Remodelling a minibinder against a Kiloniella DUF6258 protein

The target was a DUF6258 family protein from the bacterium Kiloniella. Its binding site combined the edge of a beta sheet with a neighboring patch of aromatic and proline side chains, and the binder was a 66-residue miniprotein.

Target sequence: MLKKANMNPADFVKSIYLGDRGCKKITYDICLDEFTIQVDTISRIRSESGEWNFYVAEDIIDGLIVFKGVHKVLFDPSGYPPNDYINYLKIDNDEEGEYCFTLSIGYVSPDDPGVNYEIILKVFSKGICLRDPLTPNHDITV

Starting binder sequence: MELVIRVEDGLRKEIRFTEAALEFILEKLGRKIPAKFTYSPEDNTAYLDFRDPEDAERFLEELEEQ

This is the structural model for those sequences.
Amino acid sequence: MLKKANMNPADFVKSIYLGDRGCKKITYDICLDEFTIQVDTISRIRSESGEWNFYVAEDIIDGLIVFKGVHKVLFDPSGYPPNDYINYLKIDNDEEGEYCFTLSIGYVSPDDPGVNYEIILKVFSKGICLRDPLTPNHDITV
Amino acid sequence: MELVIRVEDGLRKEIRFTEAALEFILEKLGRKIPAKFTYSPEDNTAYLDFRDPEDAERFLEELEEQ
């Protein structure tokens, strides 16, 4: 009965392509309960014809992945802010009203490039959207 | 890298910031202090914006005790 206009978080996450994309900035705003990752380019994967379409002309330059209603963020290992390639974004639980999103993002030390880690982030939030820096008042939910 | 601590009324202080301090910052922010943390790899700078000067002072005191 429901159509593609009702995009749940799992389908929304699958519609986001981040392969070979770099993490440019992270922000944790307590006043808004938002955790944000800025990516050099966010691309979309959509099935406009009923077929899976890997490349869609909806690229967001310097796009934002925005987690809404955030109550906890975990970094493993701790102490290293993600600054390199994003390996994946996935959703780990489907409990109503409380999602856990997992990202794997690289860290390369600015002072010693031979020092690098994979940082696993877990973001516990009520939702996820995208945002275009050029239209920052509009949340992209579909 | 640098940590720039700011308050909305124009208070600004720069201190040295290491990657090891991120856990400390995130732990303090988990206490729901009105603040915003931003890390910008391109600038090699982290920003911690407080609304209340007392929170900024308390943060600095606790950071120095580590």

In the starting model, the binder's third strand ran along the sheet edge, with F37 and Y39 making backbone hydrogen bonds to target Y28 and I26. The binder's first helix lay against target F75, S78, G79 and I30. Each mutant was built from the best design so far, called the template, and compared with it. All the structures and outcomes here came from computation, and only experiments could confirm them.

The first mutant combined L26A and T38S: probably a far worse binder, according to the prediction. Binder L26 had rested against target F75 from the helix, and binder T38 against target K25 from the strand. With both shortened, the binder could not be placed reliably. The loss of nonpolar surface may have been responsible, though the two effects could not be separated.

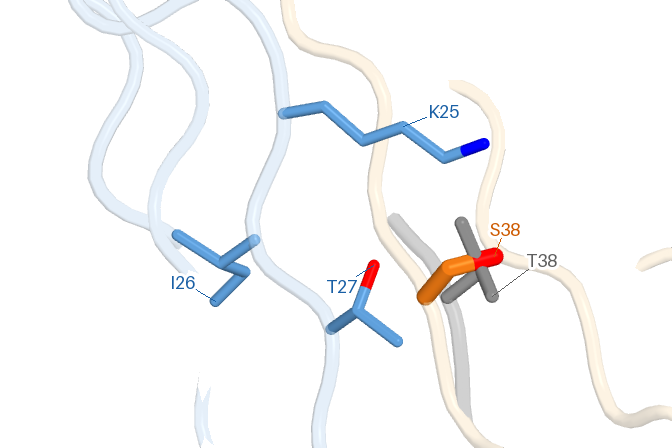
T38S beside target K25, I26 and T27, with the old side chain in gray, the new one in orange and target residues in blue. Throughout, dashed lines are the polar contacts of just the one model drawn; the text counts only contacts that most of the models share.

Relative to the template, K36Y made the predicted interaction much weaker. The binder's lysine had lain across target T27 and D29, and the tyrosine version had no dependable bound position. A flexible, positive side chain plausibly suited this polar, acidic spot better than a bulky ring.

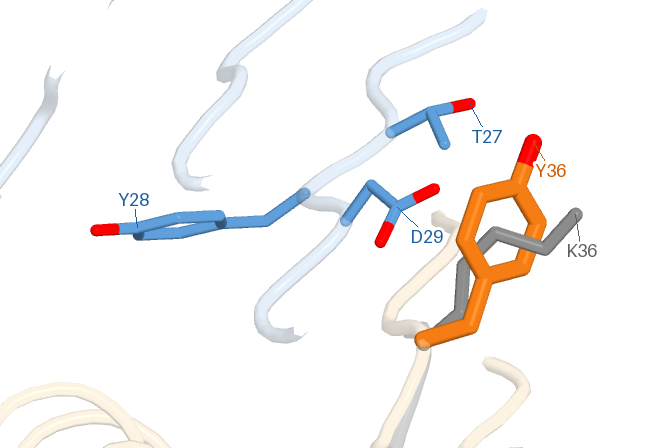
K36Y with target T27, Y28 and D29.

Once L26G and L29M were made, the modelled interaction was severely undermined. These two helix leucines had touched target F75 and I30, respectively, and without them the binder's placement became uncertain. Glycine offers no side chain and tends to destabilize helices, which made it a natural suspect, but the more flexible methionine could also have contributed.

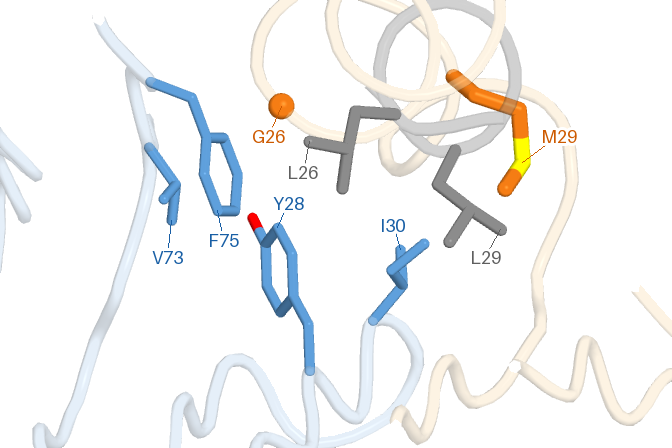
L29M and L26G with target Y28, I30, V73 and F75.

Next came K32Y, predicted to be a worse binder. From a binder loop, K32 had leaned on target I30 and formed a salt bridge with target D33. The mutant gave no trustworthy arrangement to inspect, but a neutral tyrosine cannot replace that charge pairing, a likely reason for the decline.

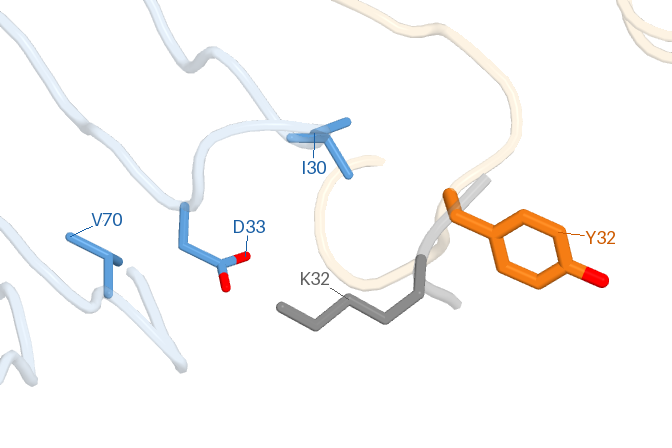
K32Y with target I30, D33 and V70.

Compared with the template, still the starting design, N44D made the computed interaction much stronger. Binder N44, on the fourth strand, had only grazed target P110, and the aspartate made no consistent contact, so the local contacts did not explain the gain. Elsewhere, binder E23 acquired a hydrogen bond to target S78, perhaps reflecting a small shift in how the helix sat. This mutant became the template.

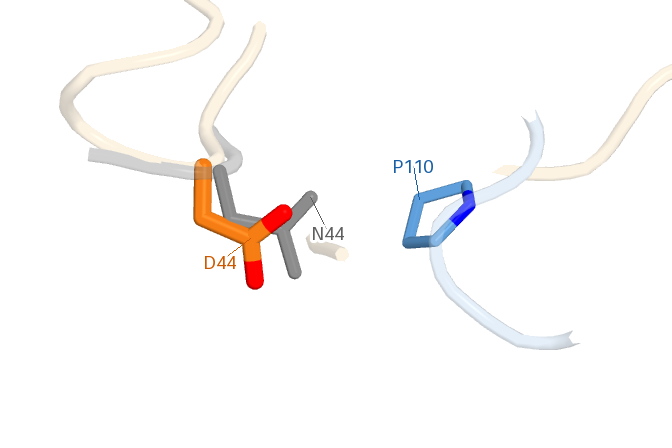
N44D with target P110.

With L29V in place, the predicted interaction was badly weakened. Binder L29 had reached target Y28 and I30, whereas the shorter valine held on to neither. Binder F37 gained packing against target Y28, but binder L22 lost target G79, and binder K32 lost both its contact with target I30 and its hydrogen bond to the backbone of target V70. Leucine's reach seemed to help seat the helix and the loop after it.

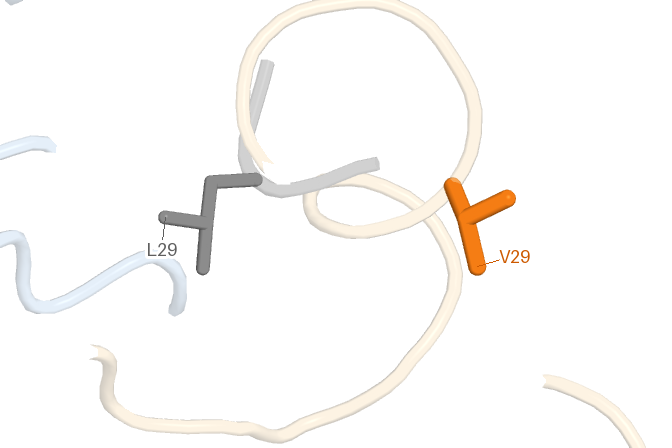
L29V, with the old binder laid onto the new pose and no target residue near enough to draw.

The pairing of F37L and D43E was computed to give a poorer binder. On the binder's third strand, leucine kept the backbone hydrogen bond with target Y28 but lost the phenylalanine's packing against target I26. Binder position 43 had no lasting target contact in either form. The missing ring was therefore the more obvious explanation, although it was not tested alone.

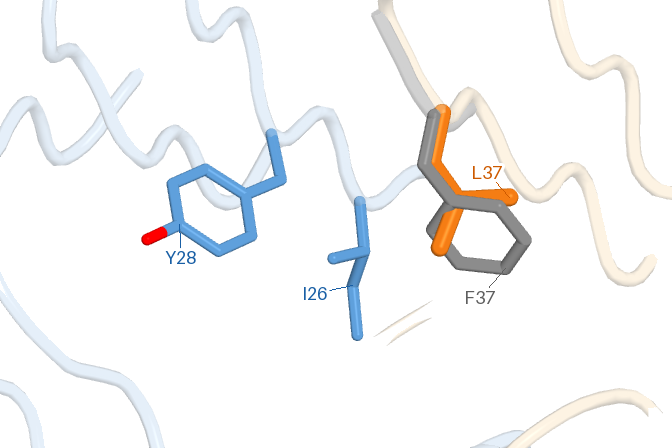
F37L with target I26 and Y28.

Against the template, L22I made the modelled interaction weaker. The binder's leucine had covered target G79, Y80 and P81, while isoleucine touched target F75 and P81. Farther along, binder L29 came off target Y28, and binder K32 again lost target I30 and V70. Branching closer to the backbone may have nudged the helix out of its preferred position.

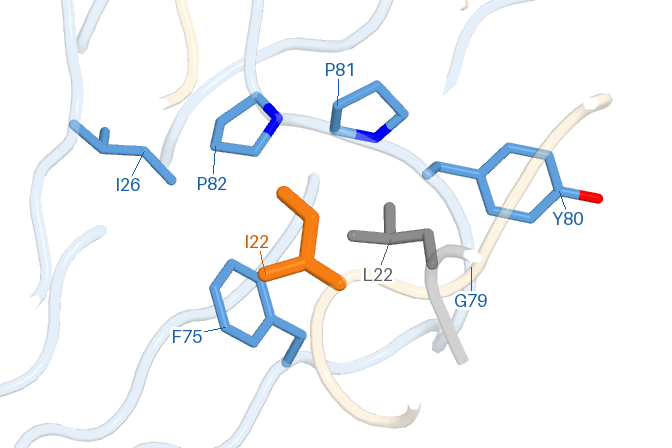
L22I with target I26, F75, G79, Y80, P81 and P82.

Once E19G and Y39P were introduced, predicted binding fell sharply, and no reliable complex emerged. Binder E19 had rested on target G79 and Y80. Binder Y39 had hydrogen bonded to target I26 through its backbone and nestled against target I26, P81 and N83. Proline lacks the backbone NH used in strand pairing and probably disrupted this edge, though the glycine may have added to the cost.

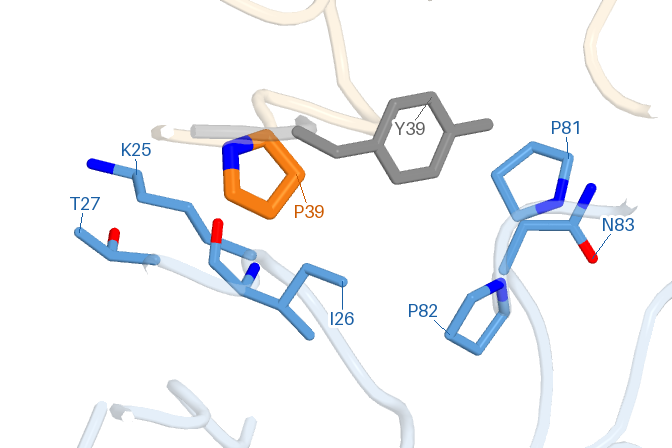
Y39P, laid onto the earlier design's pose, with target K25, I26, T27, P81, P82 and N83.

F37L then returned alongside S40D: a much worse binder, by the prediction. Binder F37 had engaged target I26 and Y28, while binder S40 had only brushed target K24 and K25. Despite putting a negative charge near those lysines, the mutant had no well-defined position on the target. It fared worse than the earlier F37L pair, hinting that the accompanying substitution mattered too.

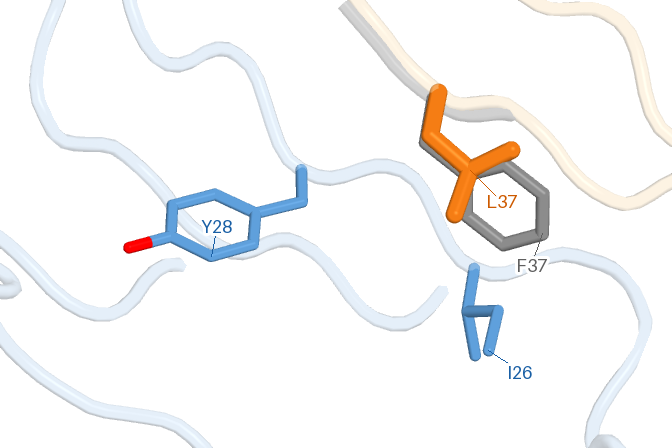
F37L shown next to target I26 and Y28.

Relative to the template, R51F left the computed interaction far weaker. This binder loop arginine had made only glancing contact with target C31, and phenylalanine made none that persisted. So small a contact change did not account for the result, and an effect on the binder's charge or fold remained a guess.

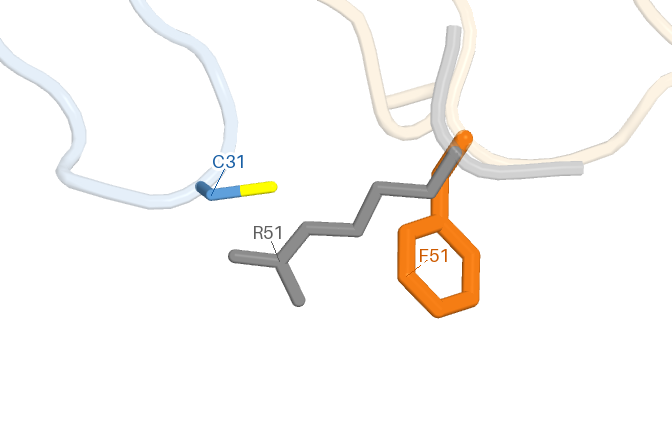
R51F with target C31.

After Y39N was made, the expected interaction was greatly diminished. The binder's new asparagine kept the backbone hydrogen bond with target I26 and still touched target I26 and P81, but no longer reached target N83. Strand pairing alone was apparently insufficient here, and the broad tyrosine ring probably filled the space better than a small polar amide.

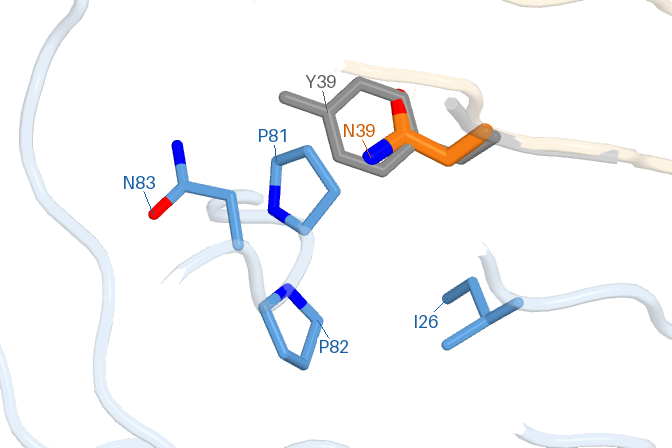
Y39N with target I26, P81, P82 and N83.

Another mutant carried E19P and L26I: probably a better binder, as modelled. The partners stayed the same, with binder P19 on target G79 and Y80 and binder I26 on target F75. Proline is often comfortable at the start of a helix and may have stiffened it, while isoleucine preserved the bulk that alanine and glycine had removed. Neither could be credited alone, and both entered the template.

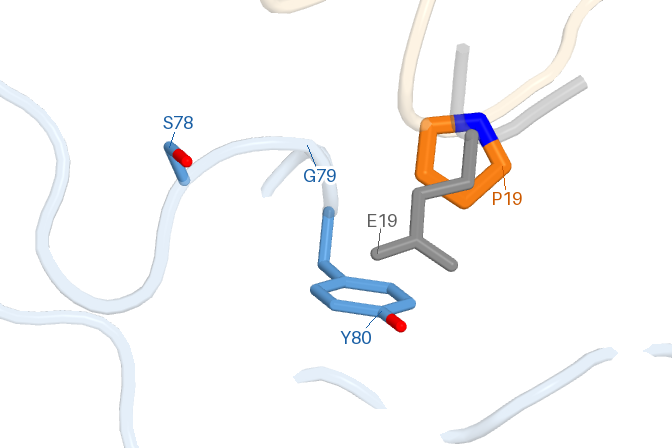
E19P with target S78, G79 and Y80.

Compared with that new template, L22F made the predicted interaction stronger. The binder's phenylalanine retained leucine's contacts with target G79, Y80 and P81 and added target F75. Isoleucine had reached F75 too, but had given up part of the target loop. The larger ring seemed able to span the whole patch, and it was carried forward.

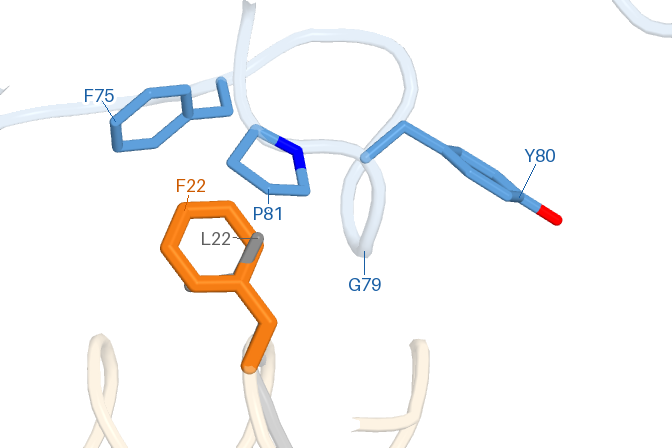
L22F with target F75, G79, Y80 and P81.

Once G30N and P41V were made, the modelled interaction was strengthened. Binder G30 had made no stable contact, but asparagine hydrogen bonded to target Y28 and the backbone of target V73, and lay against target K72. At binder position 41, valine kept proline's contacts with target K24 and N83 and added a backbone hydrogen bond to K24, presumably through the NH that proline lacks. Either or both could have helped, and the pair joined the template.

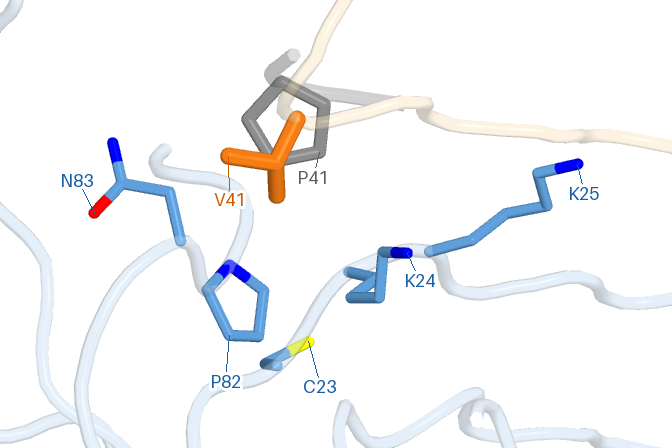
P41V with target C23, K24, K25, P82 and N83.

K32G with T38I was predicted to be a roughly neutral change. Glycine gave up the binder's salt bridge to target D33 and its hydrogen bond to the backbone of target V70, and only skimmed target I30. Isoleucine sat on target K25 as threonine had. It may have offset the loss, or the lysine may have mattered less in this expanded interface. The template stayed as it was.

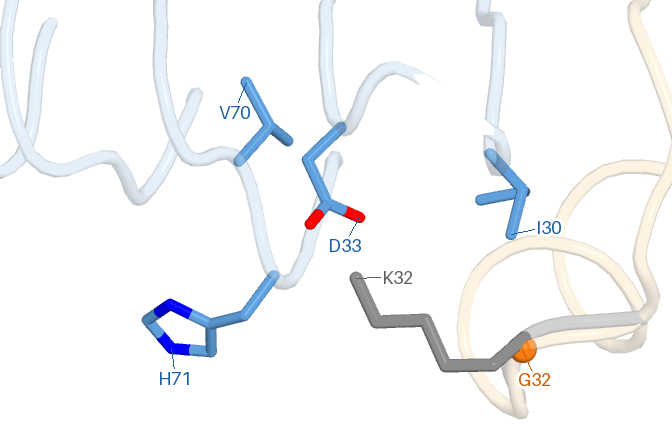
K32G with target I30, D33, V70 and H71.

The best design overall carried E19P, L22F, L26I, G30N, P41V and N44D. It was predicted to bind far better than the starting design, and its interface was modelled with confidence.

Final binder sequence: MELVIRVEDGLRKEIRFTPAAFEFIIEKLNRKIPAKFTYSVEDDTAYLDFRDPEDAERFLEELEEQ

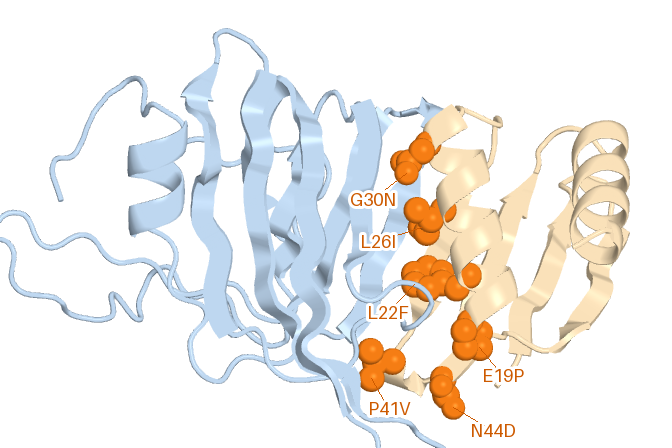
The whole final complex, with the target in pale blue, the binder in pale orange and side chains that differ from the start as orange spheres.

For this target, the predictions favored a binder that extended the sheet, pairing the backbones of binder positions 35, 37, 39 and 41 with target I30, Y28, I26 and K24. Along that stretch of the binder they preferred lysine at 36 and aromatic rings at 37 and 39, with valine at 41 leaving the backbone free to bond. On the binder's helix they favored phenylalanine at 22 to span target F75 and the G79 to P81 loop, a sizeable aliphatic residue at 26, and leucine at 29 to reach target Y28 and I30. Proline at binder position 19 and a hydrogen-bonding asparagine at 30 each belonged to a favorable pair. Aspartate at 44 and arginine at 51 were also preferred, for reasons the contacts left open.

The predictions argued against beta-branched replacements at binder positions 22 and 29, a small polar residue at 39, and the aromatic substitutions tried at 32, 36 and 51. On the less direct evidence of paired substitutions, they also discouraged tiny residues at 26, leucine at 37 and proline within the pairing strand.